# Reshaping a minibinder for a bacterial DUF5615 protein

The target is a bacterial DUF5615 domain-containing protein.

Target sequence: MRLFIDECLSPTFARQLAELGHDAIHPLHGGRRGQLDHTVKDACIAEDRVIVTENVGDFKALLGKEPIHPGLIALPQTGRVQGWALILAALAFLERQGRDPMDALVNHCLEFDETGKPRLHPLFAPD

Starting minibinder: SRLREIMERIKGKLTPAQRAQIEKIRAKYRELLREARGDPAKVRKLKRYFQAEIGNHLKAIDDPEILKLLVEQRAVAKELEAQQ

Here is the predicted structure of the unmutated complex.
Amino acid sequence: MRLFIDECLSPTFARQLAELGHDAIHPLHGGRRGQLDHTVKDACIAEDRVIVTENVGDFKALLGKEPIHPGLIALPQTGRVQGWALILAALAFLERQGRDPMDALVNHCLEFDETGKPRLHPLFAPD
Amino acid sequence: SRLREIMERIKGKLTPAQRAQIEKIRAKYRELLREARGDPAKVRKLKRYFQAEIGNHLKAIDDPEILKLLVEQRAVAKELEAQQ
Repeated sequence: MRLFIDECLSPTFARQLAELGHDAIHPLHGGRRGQLDHTVKDACIAEDRVIVTENVGDFKALLGKEPIHPGLIALPQTGRVQGWALILAALAFLERQGRDPMDALVNHCLEFDETGKPRLHPLFAPD
Repeated sequence: SRLREIMERIKGKLTPAQRAQIEKIRAKYRELLREARGDPAKVRKLKRYFQAEIGNHLKAIDDPEILKLLVEQRAVAKELEAQQ
């Protein structure tokens, strides 16, 4: 997958994802530190990158206004160890949705319920 | 064609509301493709997104007969791609 790991998440997630064969970046490694959320959103749309974030409300609002977007993986605030486990669970869930996980996330948001179960739902701009 | 026949079978299993959503998606991508005229990379991206969004909508209906037809459609599409 092509992923952008939000600044508030551990930069080790991008490295660990790269070791698994994903194209993942974090702002500290890509020279994008301190960018505003709308700048991040625009760059990820242009670069076809799924945003991975704990800042769910802000990115839902930004992406929900777009006619198209690559999608969002929304993590609960659970710390680094549990955060990594949830990223792995998200990837495994998306692999089960079809041959290309990127297609499953087009105009969608992946979240976790209170039991840690992944839920995929639409995130649309109004037509 | 074989893909068109499968799509017509899928459409025959949709409610009017489900078909209206397909047409809403078509209208959105028709406008986006019009705006992307002259940009082949953006056109390719939009076509991929369109197919993904249609597929996601059909899959979300969670109808066993539609899911079976989607599997058949992917198999036919892969066969035709291999003939290129």

All structures and binding effects described here were predicted by computer rather than measured.

Round 1. K59→Y, on the binder's third helix, was predicted to improve binding. The lysine had hydrogen bonded to the backbone of the target's Q97, whereas the tyrosine lay against the target's R99. An aromatic ring makes a good surface for an arginine to rest on, and losing a positive charge beside it may also have helped. Binder N56 gained a hydrogen bond to the backbone of target V106, and this design became the baseline.

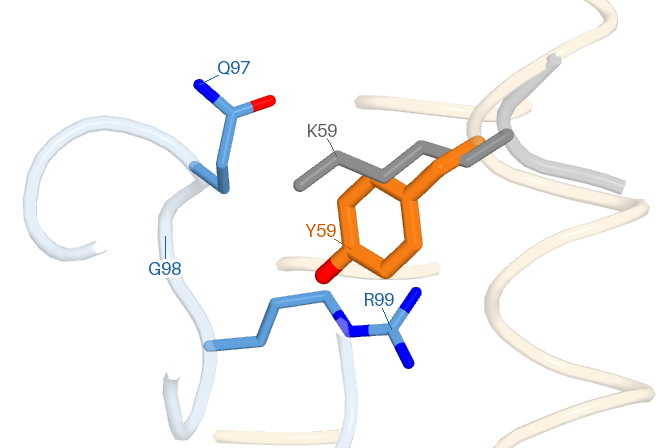
K59→Y near target Q97, G98 and R99, with the old side chain in gray, the new one in orange and the target's residues in blue. Dashes in these pictures mark polar contacts in a single prediction; some don't hold up in repeat predictions, and the text doesn't count them.

Round 2. K45→R + G55→N on the third helix, together with V71→A + R74→L on the fourth, improved predicted binding. The lysine had bonded to the backbone of target I45; the arginine, with its broader hydrogen-bonding tip, reached A46 too and leaned on D48. Position 55 lost its backbone bond to target R99, position 74 gave up a bond and most of its contact around target G98 and R99, and position 71 stayed clear of the interface. No single replacement could be credited, and all four were kept.

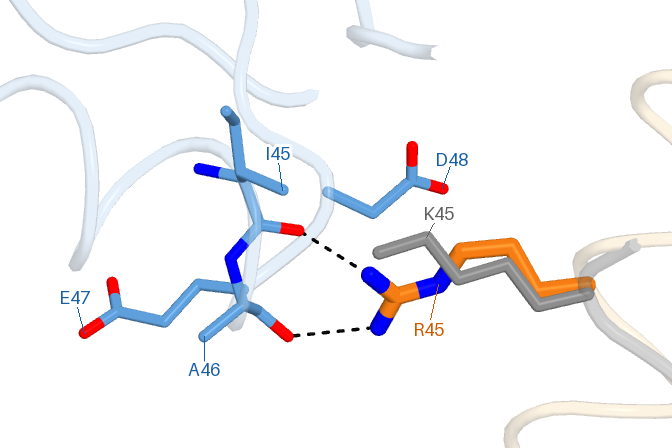
K45→R beside target I45, A46, E47 and D48.

Round 3. Y49→W, on the third helix, left predicted binding essentially unchanged. The tyrosine had hydrogen bonded to target D48 and nestled among D48, I68, H69 and V106. Tryptophan preserved the bond and most of those neighbors, exchanging H69 for I45. Either ring can donate a hydrogen bond while covering nonpolar surface, which may explain the even trade. The baseline retained tyrosine.

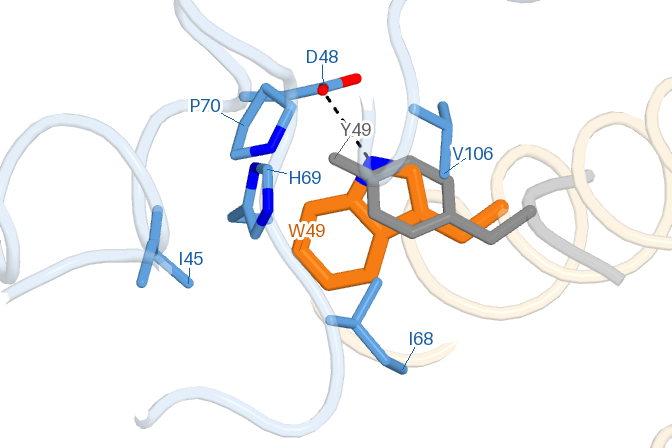
Y49→W among target I45, D48, I68, H69, P70 and V106.

Round 4. A52→L + E53→R + N56→H + Y59→R, all on the third helix, was predicted to impair binding severely. In the baseline, A52 fitted against target D103 and V106, E53 bonded to N107, N56 bonded to R99 and the backbone of D103 and A104, and Y59 covered R99. The variant could not be placed reliably on the target, so its contacts were unknown. Crowding at 52 and a positive charge facing R99 were plausible culprits, though neither was tested alone. The set was dropped.

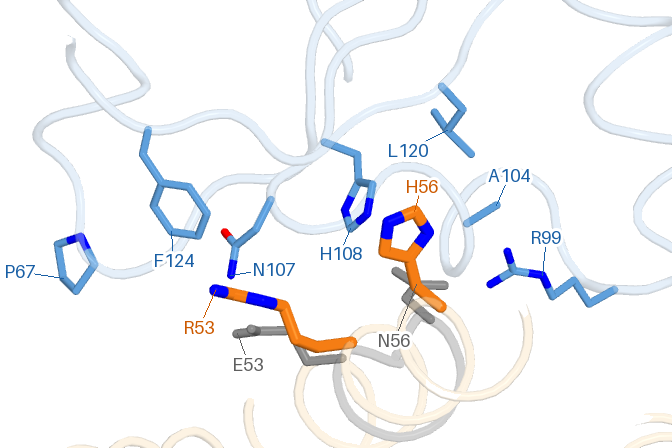
N56→H and E53→R laid onto the earlier design's pose, near target R99, A104, N107 and H108.

Round 5. With Y49→W + F50→L, neighbors on the third helix, predicted binding improved. The tryptophan again bonded to target D48, this time sitting against I45, D48, I68 and P70. Binder K28, R45 and R48 also picked up contact with target I68, A46 and M102, respectively. Position 50 made no lasting contact with the target as either residue. Since tryptophan alone had been neutral, the leucine seemed to matter, perhaps by letting the larger ring or the helices settle differently. Both were carried forward.

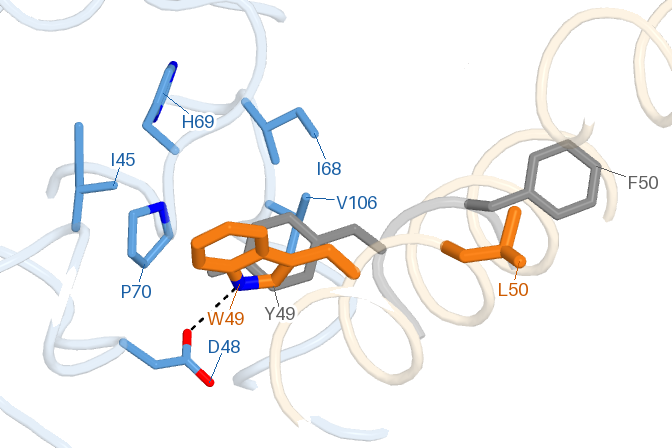
Y49→W and F50→L, shown with target I45, D48, I68, H69, P70 and V106.

Round 6. K47→E, also on the third helix, was predicted to improve binding. Neither side chain engaged the target, so the contacts offered no direct explanation. Elsewhere, binder K24 settled against target D127 and N56 regained contact with target H108, while N55 lost a bond to target D103. A glutamate in this lysine- and arginine-rich stretch may have steadied the helix by easing repulsion. It joined the baseline.

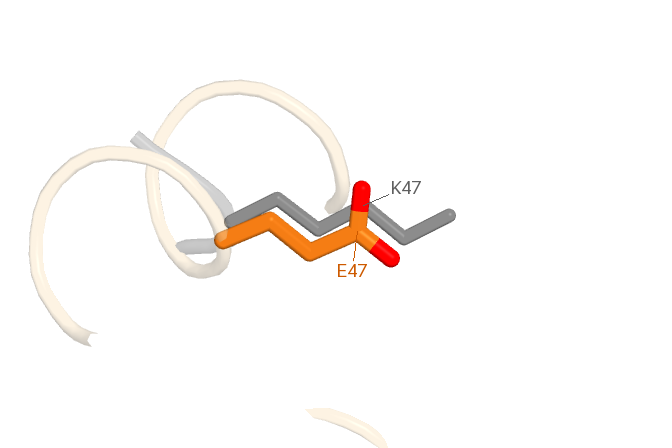
K47→E, with no target residue close enough to be drawn.

Round 7. Y29→W on the second helix + E53→S on the third sharply impaired predicted binding. Y29 had rested on target I68, but the tryptophan found no stable contact. Serine, much shorter than glutamate, lost the hydrogen bond to target N107 and only grazed V106 and N107. Binder K28 also let go of target P67 and I68. Either replacement could have been responsible, and neither was kept.

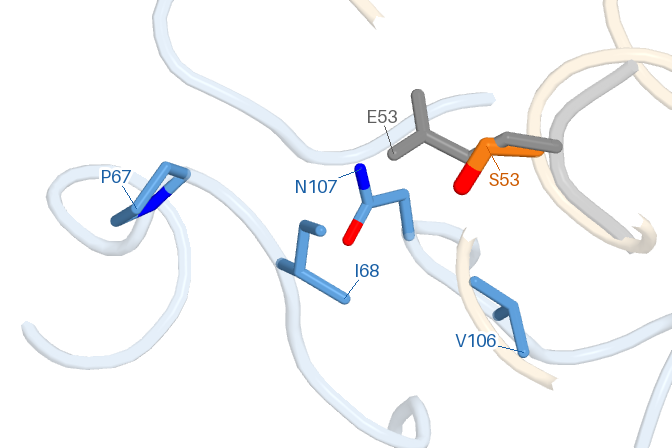
E53→S near target P67, I68, V106 and N107.

Round 8. Y59→E, on the third helix, was predicted to impair binding heavily. The glutamate stayed against target R99, as the tyrosine had, and even added a salt bridge to it. Exposed charge pairs often gain little, because both partners must shed water to meet. With tyrosine ahead of both lysine and glutamate, the likely lesson was that R99 preferred a broad ring to either charge. Tyrosine stayed.

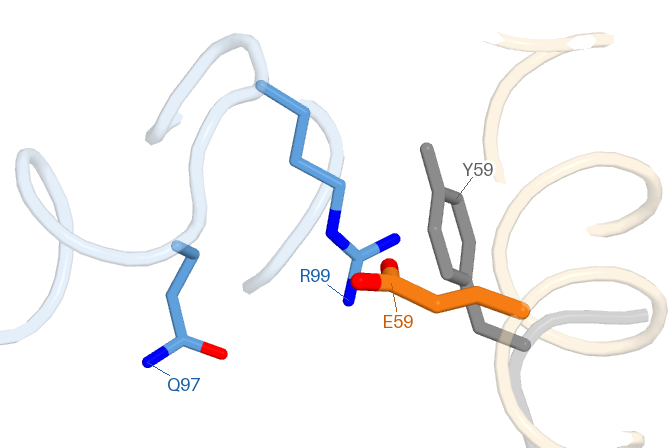
Y59→E beside target Q97 and R99.

Round 9. Predicted binding was badly impaired by K24→G, on the second helix. The lysine had lain against D127, the last residue of the target sequence, and formed a salt bridge with it. Glycine had no side chain to do either. It also tends to loosen helices, which might explain why binder K28, one turn along, slipped off target I68. The baseline was unchanged.

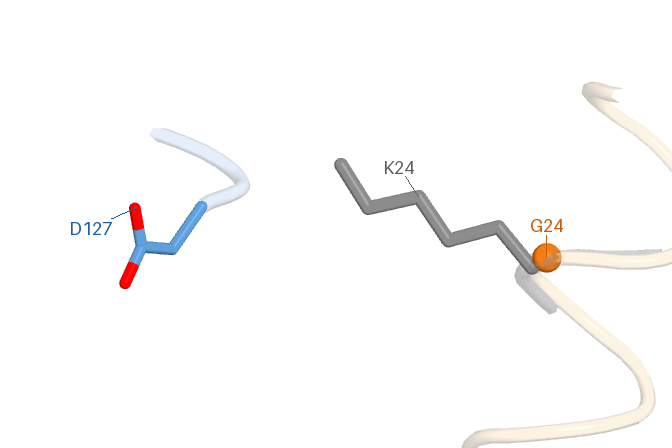
K24→G opposite target D127.

Round 10. W49→Y + L74→R restored two starting residues, on the third and fourth helices, and was predicted to impair binding greatly. Tyrosine held the bond to target D48 but no longer touched I45 or P70. Arginine rested on target R99 as leucine had, and recovered a bond to the G98 backbone. The smaller ring may have filled its site less well now that L50 was present, or the two arginines may have repelled each other. The pair was discarded.

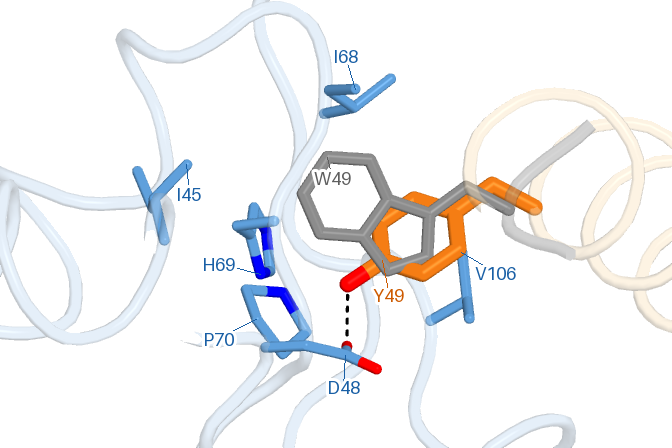
W49→Y among target I45, D48, I68, H69, P70 and V106.

Round 11. Y29→E, on the second helix, impaired predicted binding. The tyrosine's contact with target I68 disappeared, and the glutamate made no stable one in its place. Binder K28 also left I68, and both it and L32 moved against target P67. A charged carboxylate was probably a poor partner for isoleucine's nonpolar side chain. Y29 remained.

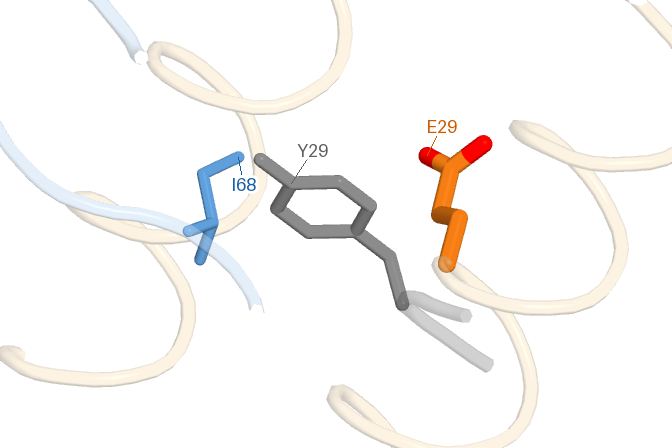
Y29→E near target I68.

Round 12. K28→F on the second helix + R45→N on the third made no appreciable difference to predicted binding. Phenylalanine stayed on target I68 but lacked the lysine's bond to the P67 backbone. Asparagine preserved the arginine's bond to the backbone of target A46, without its close packing on A46 and D48. Further off, binder N55 gained a bond to target D103 while E53 lost its bond to target N107. Gains and losses may have cancelled, and the baseline stood.

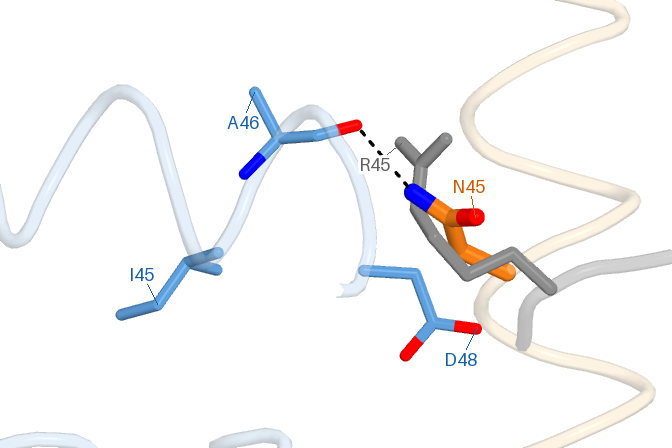
R45→N beside target I45, A46 and D48.

Round 13. R48→V + W49→P + N56→K + Y59→Q, along the third helix, was predicted to impair binding drastically, and no dependable bound arrangement emerged. The set removed the binder's salt bridges to target D48 and D103, its large ring at 49, its hydrogen-bonding asparagine and its aromatic cover for target R99. Proline may also have distorted the helix. Blame could not be divided among them, and none was retained.

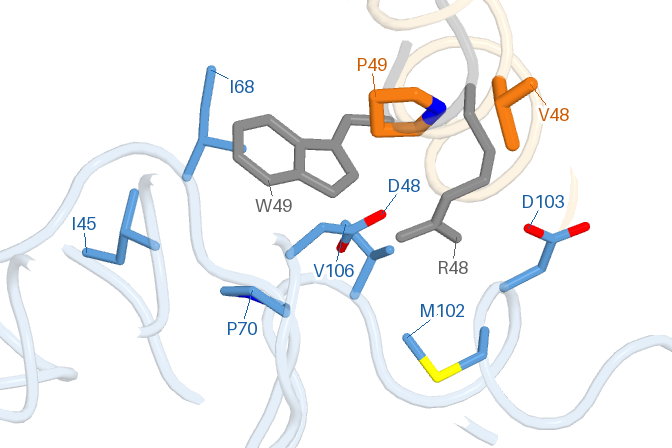
W49→P and R48→V laid onto the earlier design's pose, near target D48, I68, P70, D103 and V106.

Round 14. N56→L, on the third helix, caused a large impairment in predicted binding. The asparagine had hydrogen bonded to target R99 and to the backbone of D103 and V106, while resting against H108. Leucine only brushed R99 and H108. The two side chains are similar in size, so the loss probably came from chemistry: an amide can both donate and accept hydrogen bonds, and leucine can do neither. Asparagine stayed in place.

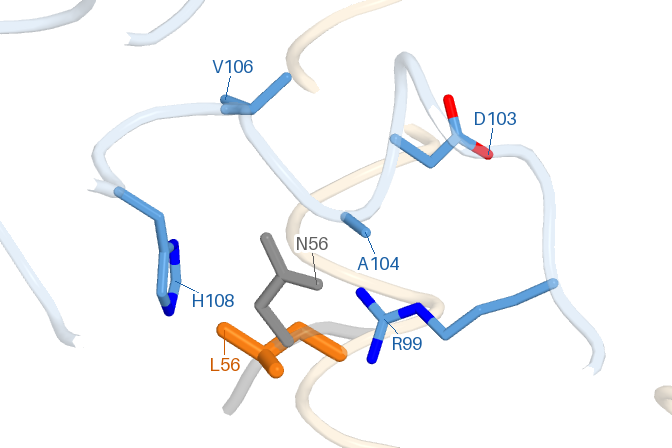
N56→L among target R99, D103, A104, V106 and H108.

Round 15. K28→E + L32→P on the second helix, with E53→R + N56→A on the third, was predicted to impair binding severely. The model gave no trustworthy placement from which to read new contacts. The original residues at 28, 53 and 56 had all hydrogen bonded to the target, whereas L32 had only skimmed target I68. Losing N56 was a likely contributor, given the previous round, and proline could have disrupted the second helix. All four were set aside.

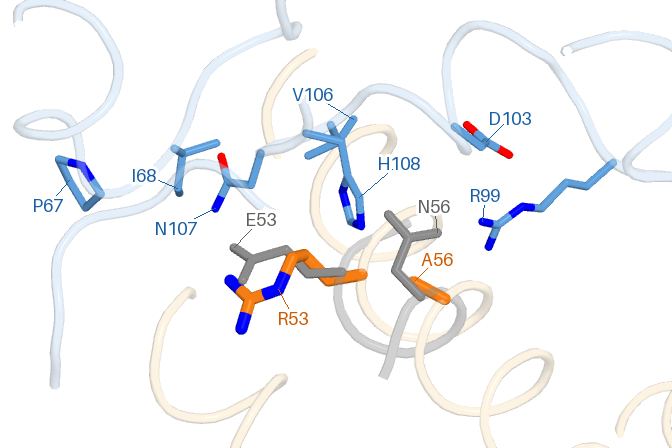
N56→A and E53→R near target R99, D103, V106, N107 and H108.

Round 16. R45→K, on the third helix, strongly impaired predicted binding despite preserving the charge. The lysine formed a salt bridge with target D48, but bonded to the backbone of I45 in place of A46. Meanwhile binder R48 lost its own bridge to D48 and gained one to target D100. Arginine and asparagine at 45 had both reached A46, suggesting that this bond, and leaving D48 available to R48, mattered more than charge. R45 was retained.

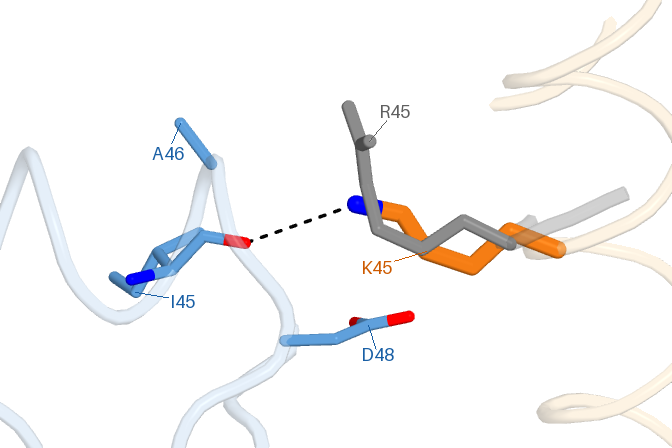
R45→K beside target I45, A46 and D48.

Round 17. E53→Y, on the third helix, was predicted to impair binding substantially. The ring lay against target N107 without the glutamate's hydrogen bond. On the second helix, binder K28 lost its hold on target P67 and I68, while Y29 and L32 shifted onto P67. Round 12 had lost the N107 bond at no net cost, so this wider rearrangement, echoing the K28 losses seen with serine in round 7, may have mattered too. Glutamate stayed.

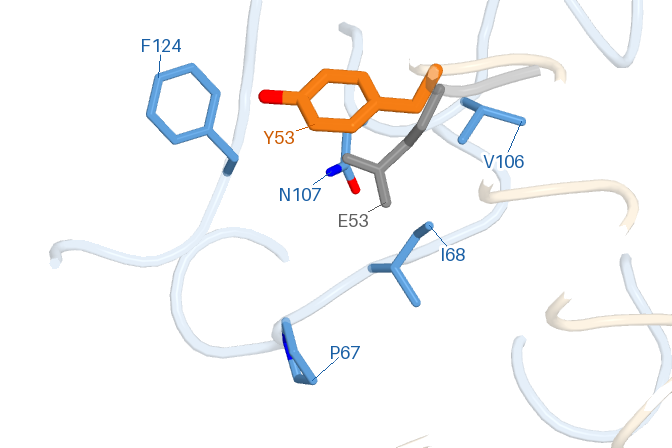
E53→Y near target P67, I68, V106, N107 and F124.

Round 18. R48→Y, on the third helix, severely impaired predicted binding, leaving the binder without a credible position on the target. The arginine had bridged target D48 and D103 and hydrogen bonded to the M102 backbone. A neutral, rigid tyrosine presumably could not satisfy those two acidic side chains. The replacement was dropped.

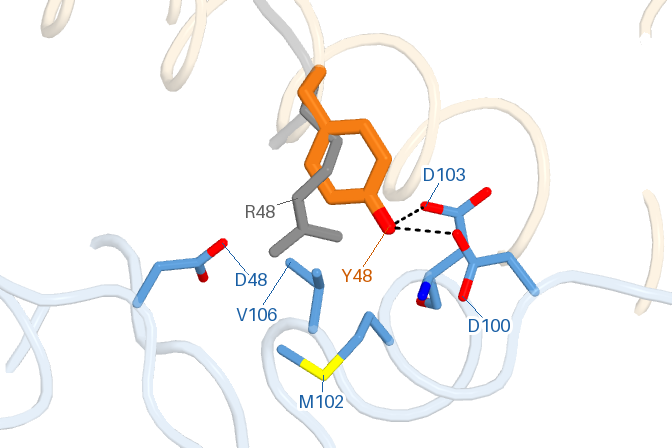
R48→Y near target D48, D100, M102, D103 and V106.

Round 19. Y29→F, on the second helix, was predicted to impair binding drastically, and the complex could not be modelled with any certainty. Only a hydroxyl group had been removed, and the tyrosine had rested on target I68 without hydrogen bonding to the target. The contacts did not explain so large an effect. The baseline kept Y29.

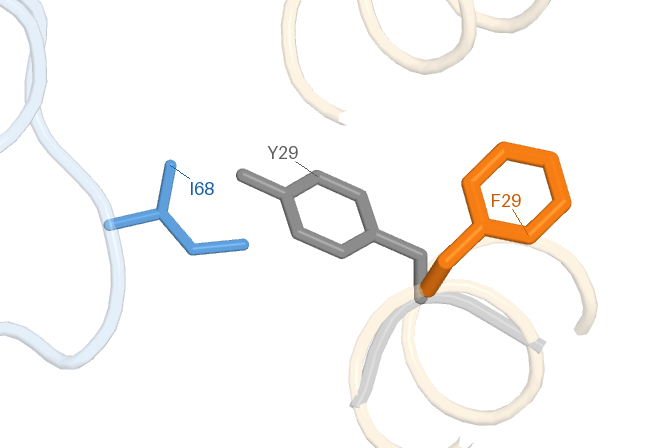
Y29→F laid onto the earlier design's pose, beside target I68.

The best design was the baseline reached in round 6, carrying K45→R + K47→E + Y49→W + F50→L + G55→N + K59→Y + V71→A + R74→L. It was predicted to bind far better than the starting minibinder, with a confidently modelled interface.

Final minibinder: SRLREIMERIKGKLTPAQRAQIEKIRAKYRELLREARGDPAKVRRLERWLQAEINNHLYAIDDPEILKLLAEQLAVAKELEAQQ

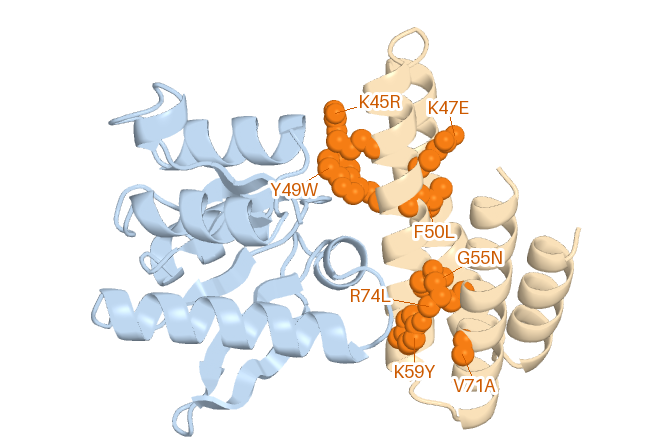
The whole final complex, with the target in pale blue, the binder in pale orange and side chains that differ from the start as orange spheres.

For this target, the predictions favored an interface centered on the binder's third helix. Arginine at 48 spanned target D48 and D103, and asparagine at 56 bonded to target R99 and the nearby backbone. Position 49 suited a large ring able to bond to target D48 while covering I45, I68, P70 and V106, with tryptophan paying off when paired with L50. Position 59 favored tyrosine against target R99, position 53 glutamate facing target N107, and position 45 a side chain that bonded to the backbone of target A46. A small alanine at 52 fitted against target D103 and V106, though it was never replaced alone.

Around that core, the predictions favored K24 paired with target D127 and specifically tyrosine at 29 against target I68. K28 helped hold target P67 and I68, and L74 touched target R99, but neither was tested in isolation. Away from the interface, glutamate was preferred to lysine at 47.

The predictions argued against trading the polar residues at 48, 53 and 56 for ring-bearing or nonpolar ones, putting glycine at 24, or introducing an acid at 29 or 59. Sets containing a helix proline also fared badly. A new salt bridge was no guarantee of better predicted binding, and even swaps as mild as R45→K and Y29→F were computed to be costly.